Nanobody mutations against an actinomycete thioesterase

The starting design is a nanobody (VHH) that sits against a thioesterase superfamily protein from Actinomycetes, using its CDR2 and CDR3 loops and one face of its framework.

Target sequence: MDAYGHVNNAVFVRYLEEARIDFLFRPDKDFKQGSVVTRHEIDYKRQLVHRHAPVDIELWVEEIRAASFKVAYEVKDPGQVYVRATTVIVPFDFQAQRPRRLTAEEREFLEEYRDTEDGPDDKKRRIGDEAVAA

Starting nanobody: EVQLVESGGGLVQAGGSLRLFCAASGFTFSDYYMAWLRQAPGKRREWVALIRSNGRTYYAKSVKDRFTISRDNAKNTVSLQMNSLKPEDTAIYFCAKLEMGTGRAKISWGQGTQVTVSS

Folding the sequences together gives this model.
């Protein structure tokens, strides 16, 4: 926490990590092999007072490729977003020290959470933005 | 608002048993998966058990055959029967609410209840 009782930026990164780990390693899913994070993008929209505000984290899968996938998050209260973020994750074989492909079971799990529509606040709005991340 | 209130934690000797309870409110309980997670001192939070809305159960390997998750949709409660407890089961145990896996994932956690297993 910072000196004024707000959640500092490093703590938000930890919240996102915890949510991602809880999501990926659900006991009813088969995402049990290793992975590494290769990229985070984090937009800090509003400060969060640590003490008493329960916050929700929504998480979904934006992209699934053969050897990587992207998870998106919102940290929020009803009507208010504190953080929007994405994480690019690469399945990884730690014994061979190389990227690996997603298994069929892992892909099936990720597809259940694929959000194929733009979010209301995250939609591309301009035609020219197709060459730039929306 | 969503509330998840855990209870039933305490101190128990190795080999003993405890039963944890989670009282849920603020949502349509039968429409969600429910789970228990735990966090031991200095360690990352980990899944313990999950029960789907249809009653199917899943367990972490370390607790399988020792722990039993169950739910009562009429009372909006989920419980965890913990048998043959070991010192490595010492942790704060959290009740969690999970969506049923369409579109966006949401996970809500309670504040937790302490379980301490002495050797």
């Amino acid at each position: 926490m910072d000196a004024y009782g707000h959640v500092n930026n490093a703590v938000f990164v930890r919240y996102l990590e915890e949510a991602r780990i809880d999501f990926l390693f659900r006991p009813d899913k088969d995402f049990k092999q290793g992975s590494v994070v290769t990229r985070h993008e984090i937009d800090y929209k509003r400060q969060l007072v640590h003490r008493h505000a329960p916050v929700d984290i929504e998480l979904w899968v934006e992209e699934i490729r053969a050897a990587s996938f992207k998870v998106a998050y919102e940290v929020k209260d009803p009507g208010q977003v504190y953080v929007r973020a994405t994480t690019v994750i690469v399945p990884f074989d730690f014994q061979a020290q190389r990227p690996r492909r997603l298994t069929a079971e892992e892909r099936e799990f990720l597809e259940e959470y694929r959000d194929t529509e733009d979010g209301p606040d995250d939609k591309k709005r301009r035609i020219g933005d197709e060459a730039v991340a929306a | 608002e969503v509330q998840l209130v855990e209870s039933g934690g305490g101190l128990v000797q190795a080999g003993g048993s405890l039963r944890l309870f989670c009282a849920a409110s603020g949502f349509t309980f039968s429409d969600y998966y429910m789970a228990w997670l735990r966090q031991a001192p200095g360690k990352r939070r980990e899944w313990v058990a999950l029960i789907r809305s249809n009653g199917r159960t899943y367990y972490a390997k370390s607790v399988k055959d020792r722990f039993t998750i169950s739910r009562d949709n009429a009372k909006n409660t989920v419980s965890l029967q913990m048998n043959s407890l070991k010192p490595e089961d010492t942790a704060i145990y959290f009740c969690a609410k999970l969506e049923m896996g369409t579109g966006r994932a949401k996970i809500s956690w309670g504040q937790g209840t302490q379980v301490t297993v002495s050797s």

Numbering is sequential along each chain and follows no antibody scheme. All structures here are predicted, and each effect on binding is a computational judgment of the modelled interface, not a measurement.

CDR3 lies along target Glu58, Leu59 and Trp60 and reaches target Glu112 and Tyr113. In CDR2, binder Leu50 and Tyr58 cover the target loop at Pro27 and Asp28. From the framework, binder Arg44 and Arg45 form salt bridges with target Glu17 and Asp22, respectively, while binder Trp47 rests on target Asp22, Phe25, Arg26 and Pro27. Each step mutates the baseline, meaning the best design so far, and is compared with it.

Step 1. A105F changes a CDR3 alanine that touches target Phe23, Leu59 and Tyr113 and shares a backbone hydrogen bond with Leu59. Computed binding goes up, and this becomes the baseline. Binder Phe105 keeps those contacts and adds target Asp22 and Arg26, probably filling a largely hydrophobic site better than a methyl group can. The pose shifts, bringing the binder's N-terminus onto target Ala53 and Pro54 and pairing binder Lys97 with target Asp56.

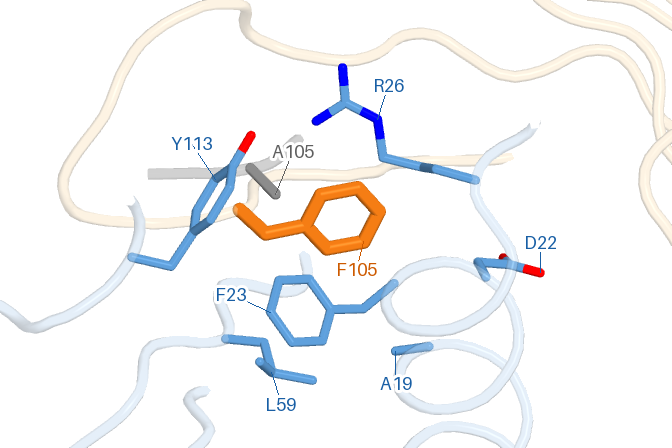
A105F, with the old side chain gray, the new one orange, and target Ala19, Asp22, Phe23, Arg26, Leu59 and Tyr113 blue. These views use one predicted model apiece and draw its polar contacts as dashes; only those that persist from model to model count as bonds in the text.

Step 2. F105L puts leucine in place of the ring that contacts target Asp22, Phe23, Arg26, Leu59 and Tyr113. The result is a large predicted loss, and the baseline stays. The variant cannot be placed reliably on the target. Hydrophobicity alone seems insufficient here, although size cannot be the whole explanation, since the smaller alanine fares better.

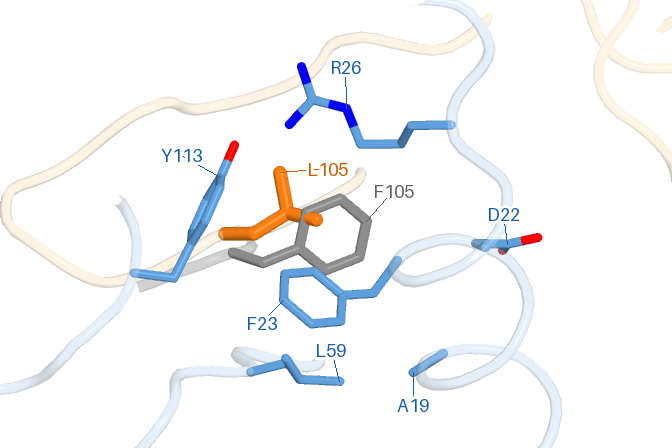
F105L among target Phe23, Arg26, Leu59 and Tyr113.

Step 3. S53A alters a CDR2 serine with no consistent target contact. The mutation is predicted to be harmless but no improvement, and it is not kept. The alanine also finds no partner, which probably explains the indifference, though binder Ser108 loses touch with target Pro54.

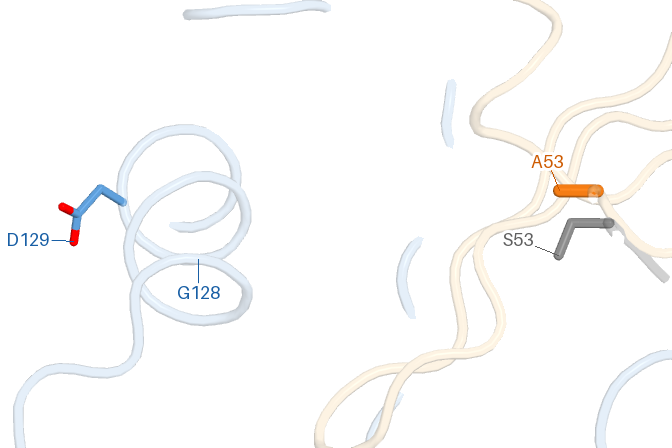
S53A, shown with target Gly128 and Asp129.

Step 4. K106S+I107A changes two CDR3 neighbors. Binder Lys106 forms a salt bridge with target Glu58, while binder Ile107 touches target Asp22 and pairs its backbone with target Ile57. Computed binding goes down, and both are dropped. The nanobody adopts a different pose in which neither new residue holds a contact. The longer side chains may help align CDR3 with the target strand, but their roles are not separated.

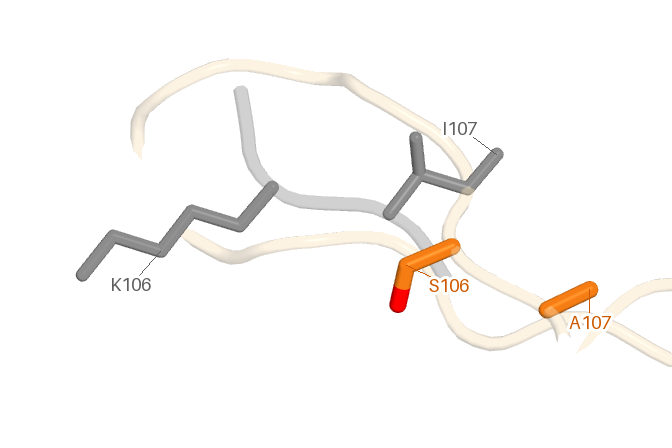
K106S+I107A, with the old binder laid onto the new pose and no target residue near enough to draw.

Step 5. Y58H+F105A replaces the CDR2 tyrosine lying on target Pro27 and Asp28, along with the ring beside target Phe23, Leu59 and Tyr113. The variant is a far poorer predicted binder and is set aside. No dependable pose emerges. It differs from the starting design only by His58, which suggests that losing the tyrosine's packing adds to the cost of undoing step 1.

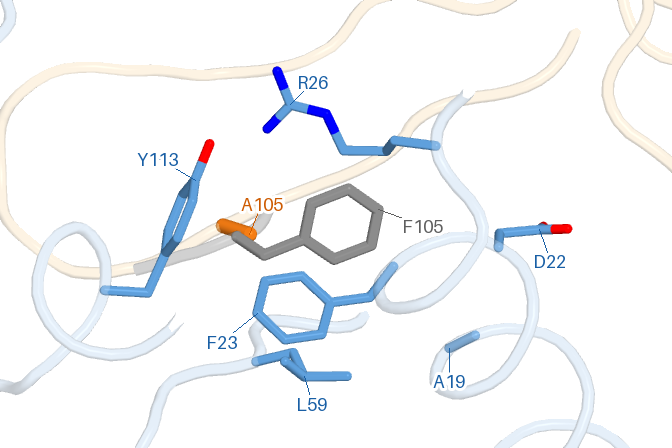
F105A, shown with target Asp22, Phe23, Leu59 and Tyr113.

Step 6. L50R+G101V changes a CDR2 leucine resting on target Pro27 and Asp28 and a CDR3 glycine whose backbone hydrogen-bonds to target Tyr113. The pair is strongly disfavored by the calculation, so the baseline stands. There is no trustworthy complex to inspect. Arginine may be too bulky and positive near target Arg26, or valine may restrict the loop's backbone.

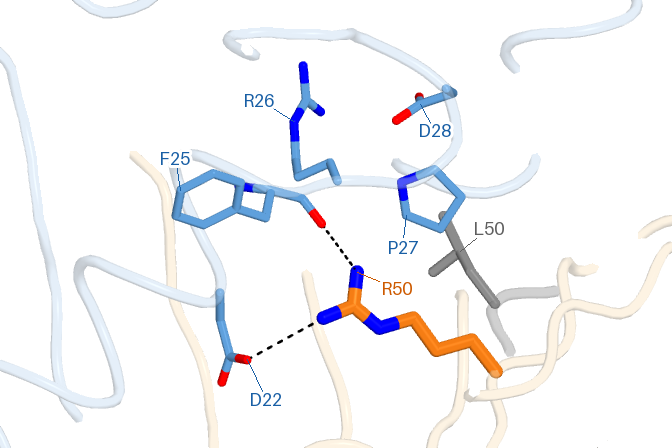
L50R beside target Phe25, Arg26, Pro27 and Asp28.

Step 7. R52Q+I107V replaces a CDR2 arginine that pairs with target Asp28 near the like charges of target Arg26 and Lys29, and trims the isoleucine touching target Asp22 and Ile57. Computed binding is about unchanged, and neither mutation is kept. Binder Gln52 only grazes Asp28, and binder Val107 retains the backbone bond to Ile57. Lost attraction and relieved repulsion may roughly cancel at position 52, while valine preserves a branched shape suited to strands.

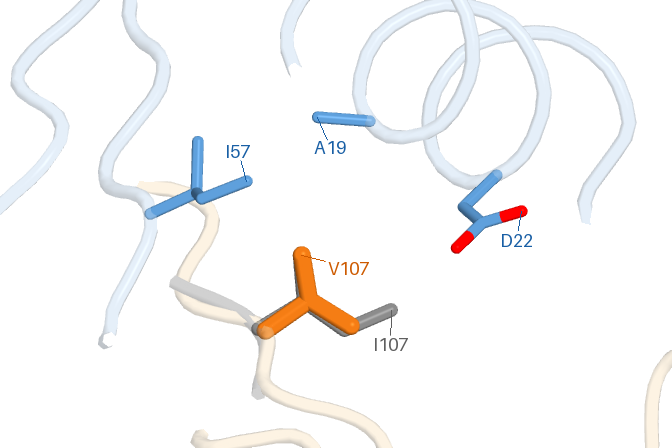
I107V with target Ala19, Asp22 and Ile57.

Step 8. S53K+F105K introduces lysines at the contact-free CDR2 serine and at the ring seated against target Phe23, Leu59 and Tyr113. Computed binding falls sharply, and the pair is discarded. The pose shifts, binder Lys53 finds no partner, and binder Lys105 leaves the site and merely brushes target Arg126. The cost of burying a charge among hydrophobic residues is a likely reason.

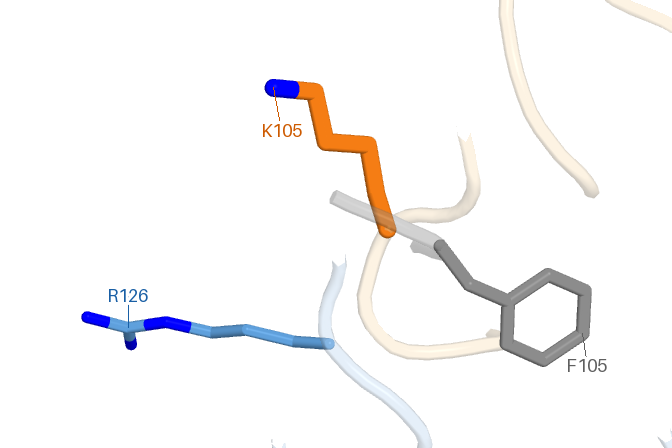
F105K and target Arg126, with the old binder laid onto the new pose.

Step 9. F105L+K106R changes the same ring and the adjacent lysine, which pairs with target Glu58. A large predicted loss leaves the baseline in place. Binder Leu105 keeps target Phe23, Tyr113 and the backbone bond to Leu59, but no longer reaches Asp22 or Arg26. Binder Arg106 bridges to target Asp56. The pose shifts, and the outlying contacts gained in step 1 disappear. Given step 2, leucine could account for the loss by itself.

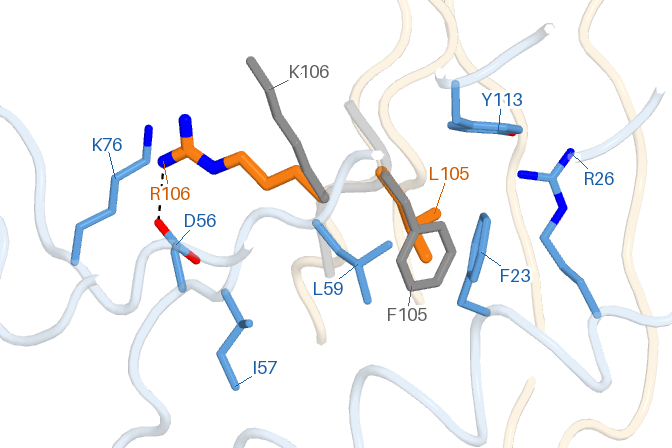
F105L+K106R with target Phe23, Asp56, Leu59 and Tyr113.

Step 10. T57I+T102G replaces a CDR2 threonine with no lasting contact and a CDR3 threonine that skims target Glu112. The variant is a better predicted binder and becomes the baseline. Neither new residue engages the target steadily. Binder Met100 now leans on target Arg26, while the bonds from binder Gly103 to target Glu112 and from binder Arg104 to target Glu74 are lost. Glycine may let CDR3 settle differently, but the contacts do not explain the gain.

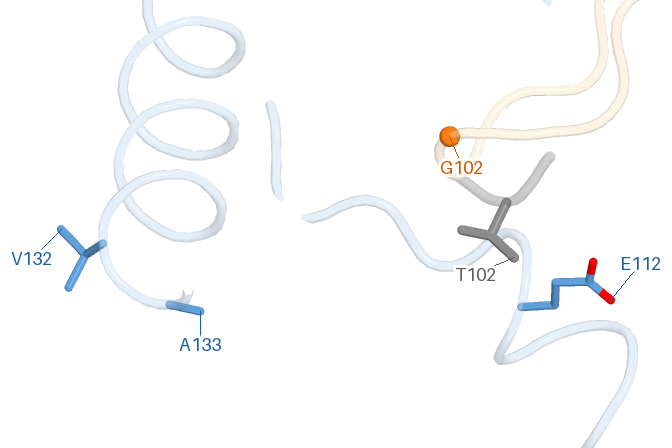
T102G with target Glu112, Val132 and Ala133.

Step 11. G101R adds a long, charged side chain at a CDR3 glycine that has no regular contact in this baseline. The mutation is predicted to be harmful and is not adopted. Binder Arg101 only just reaches target Arg126. CDR2 gains contact with target Asp28, but binder Val2 and Leu4 come off target Pro54, so the cost in this background may lie in how the nanobody is seated.

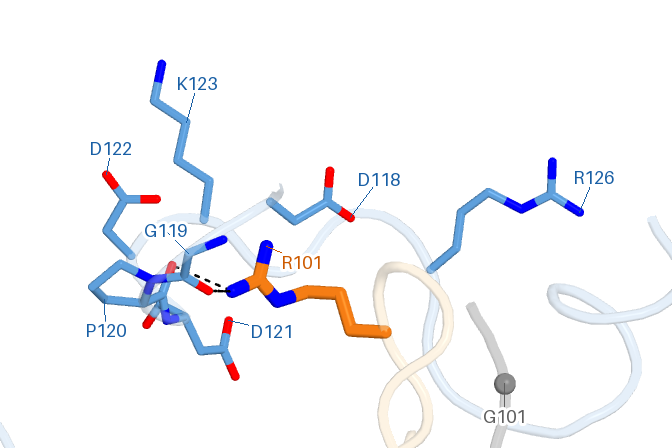
G101R with target Asp118, Asp121, Asp122, Lys123 and Arg126.

Step 12. R104Y+I107H acts on both sides of binder Phe105. Binder Arg104 lies against target Glu58 and Trp60 and forms salt bridges with target Glu58, Asp115 and Glu117, while binder Ile107 contacts target Asp22 and Ile57. Computed binding drops steeply, and the baseline holds. The prediction settles on no reliable arrangement. Removing a positive charge from an acidic patch and putting a polar ring at the strand pairing are both plausible causes.

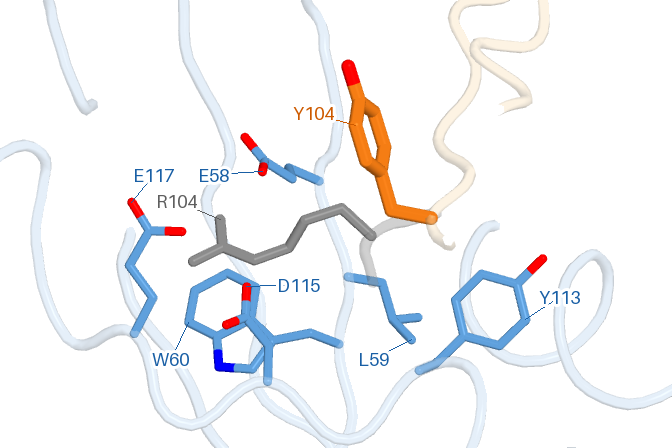
R104Y laid onto the earlier pose, with target Glu58, Trp60, Asp115 and Glu117.

Step 13. M100E+F105L changes the CDR3 methionine resting on target Arg26 and the ring touching target Asp22, Phe23, Leu59 and Tyr113. The calculation disfavors the pair, and it is not carried forward. Binder Glu100 forms a salt bridge with Arg26 and a hydrogen bond to Tyr113. Binder Leu105 covers less of its site, and contacts with target Pro54 are lost. Leucine is probably the liability, perhaps partly offset by the acid.

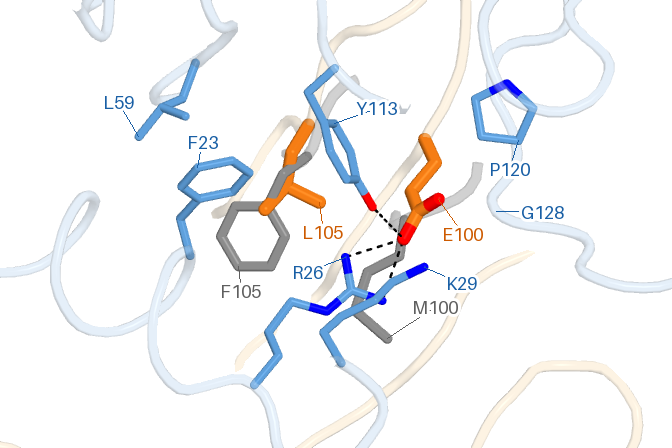
M100E+F105L with target Phe23, Arg26, Leu59 and Tyr113.

Step 14. M100D+K106R replaces that methionine on target Arg26 and the lysine now touching target Glu58 and paired with target Asp56. There is a predicted gain, and both mutations enter the baseline. Binder Asp100 bridges to Arg26 and hydrogen-bonds to target Tyr113, binder Arg106 pairs with Glu58, and packing is added at target Phe25 and Asp28. Better charge matching is the likely reason, though neither mutation is tested alone.

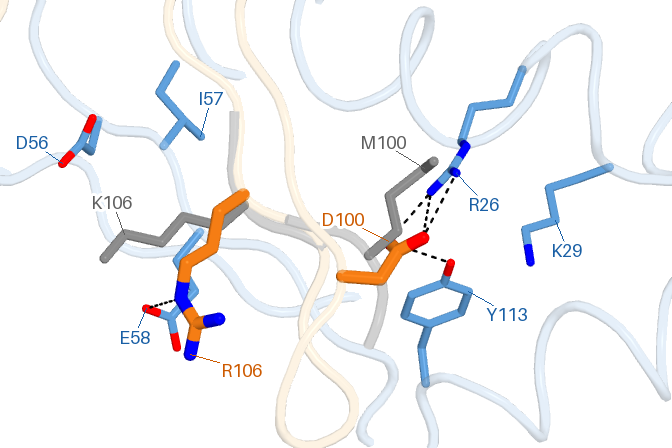
M100D+K106R with target Arg26, Asp56, Glu58 and Tyr113.

Step 15. Y33H+R56K changes a CDR1 tyrosine in glancing contact with target Arg26 and Asp28, and a CDR2 arginine with no stable partner. Computed binding stays about level, and the baseline is retained. Binder His33 still brushes Arg26, binder Lys56 remains free, and binder Arg52 loses its packing against Asp28. Both mutated positions seem too peripheral to matter much.

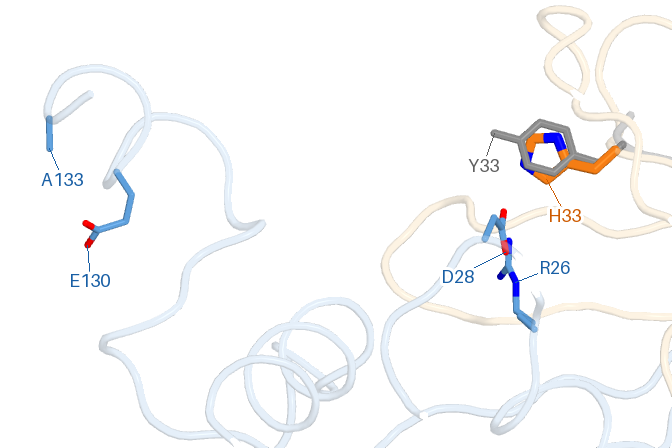
Y33H with target Arg26, Asp28, Glu130 and Ala133.

Step 16. E99L+G101R alters two CDR3 residues that hold no steady contact in this baseline. The combination is predicted to be helpful and becomes the baseline. Binder Leu99 grazes target Glu130, and binder Arg101 lightly meets target Arg126 and Glu130, contacts too faint to explain the result. Since G101R alone is disfavored in step 11, its effect may depend on context, or Leu99 may outweigh it, perhaps by removing a negative charge beside binder Asp100.

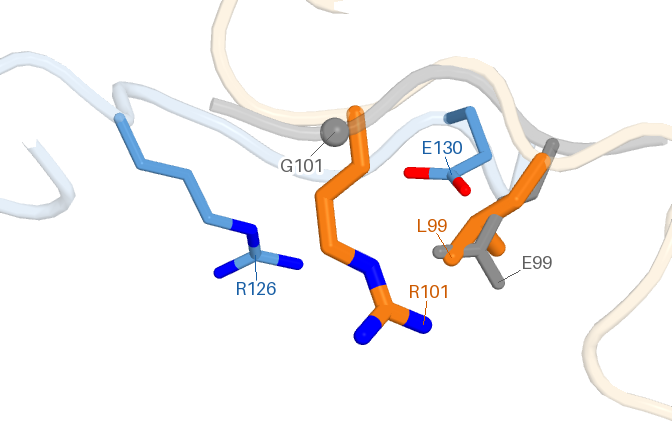
E99L+G101R with target Arg126 and Glu130.

Step 17. S53V+R104D replaces the unengaged CDR2 serine and the CDR3 arginine lying across target Glu58 and Trp60. The predicted loss is large, and neither mutation is kept. The nanobody has no well-defined placement. Aspartate would put a short, negative side chain next to Glu58, making repulsion a reasonable guess, although the valine may contribute.

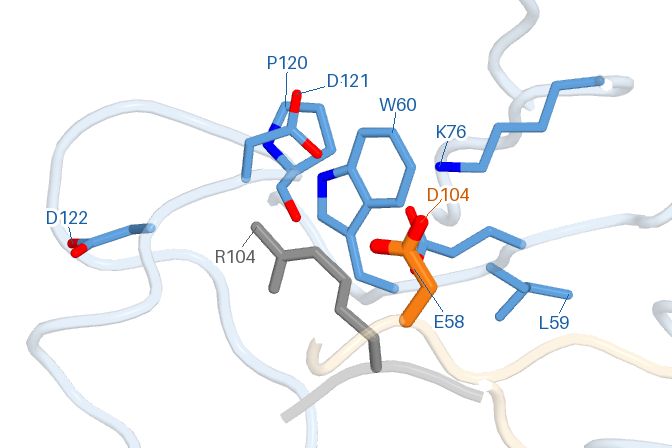
R104D laid onto the earlier pose, with target Glu58, Trp60, Lys76 and Asp122.

Step 18. G103R+R104F changes a CDR3 glycine that skims target Trp60, Glu112 and Tyr113, and the same arginine on target Glu58 and Trp60. This is a much poorer predicted binder, so the baseline stays. Binder Arg103 lies along target Tyr113, Arg114 and Asp115, binder Phe104 preserves the old packing, and binder Leu4 leaves target Pro54. These contacts do not readily explain so large a loss. The loop may need glycine's flexibility at 103 or a positive charge specifically at 104.

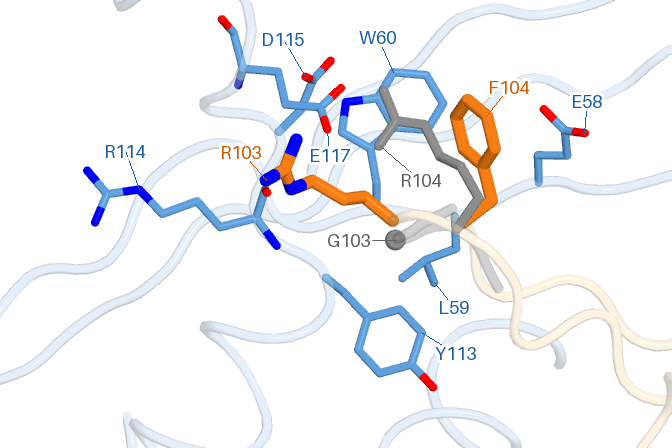
G103R+R104F with target Glu58, Trp60, Tyr113, Arg114 and Asp115.

The best design overall is the baseline from step 16, carrying T57I+E99L+M100D+G101R+T102G+A105F+K106R. It is a far better predicted binder than the start, and its interface is modelled with confidence.

Final nanobody: EVQLVESGGGLVQAGGSLRLFCAASGFTFSDYYMAWLRQAPGKRREWVALIRSNGRIYYAKSVKDRFTISRDNAKNTVSLQMNSLKPEDTAIYFCAKLLDRGGRFRISWGQGTQVTVSS

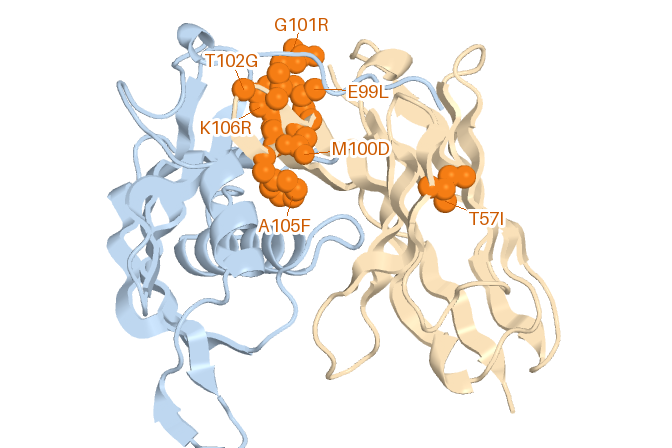
The whole final complex, with the target pale blue, the binder pale orange and the side chains that differ from the start as orange spheres.

Against this target, the predictions favor a CDR3 that pairs with the target strand, through backbone hydrogen bonds from binder positions 105 and 107 to target Leu59 and Ile57. The clearest preference is phenylalanine at 105, against target Phe23 and Tyr113, the only predicted gain traced to a single mutation. Position 107 appears to suit a branched hydrophobic residue, isoleucine or valine.

Around that core, the favored designs match the target's charges: binder Asp100 faces target Arg26, and binder Lys97, Arg104 and Arg106 line the acidic stretch at target Asp56 and Glu58. These preferences rest on modelled contacts and paired mutations, so they are less certain. The interface also draws on aromatic and aliphatic packing, with binder Trp47, Leu50 and Tyr58 around target Pro27, and binder Val2 and Leu4 on target Pro54.

The predictions argue against alanine, leucine or lysine at binder position 105, and against cutting 106 and 107 down to small residues together. Every variant that replaces binder Arg104, Leu50 or Tyr58 shows a large predicted loss, though always alongside a second mutation. Mild changes at binder positions 33, 53 and 56 make little computed difference, while those at 99, 101 and 102 are best judged together with the rest of the loop, since their direct contacts say little about the outcome.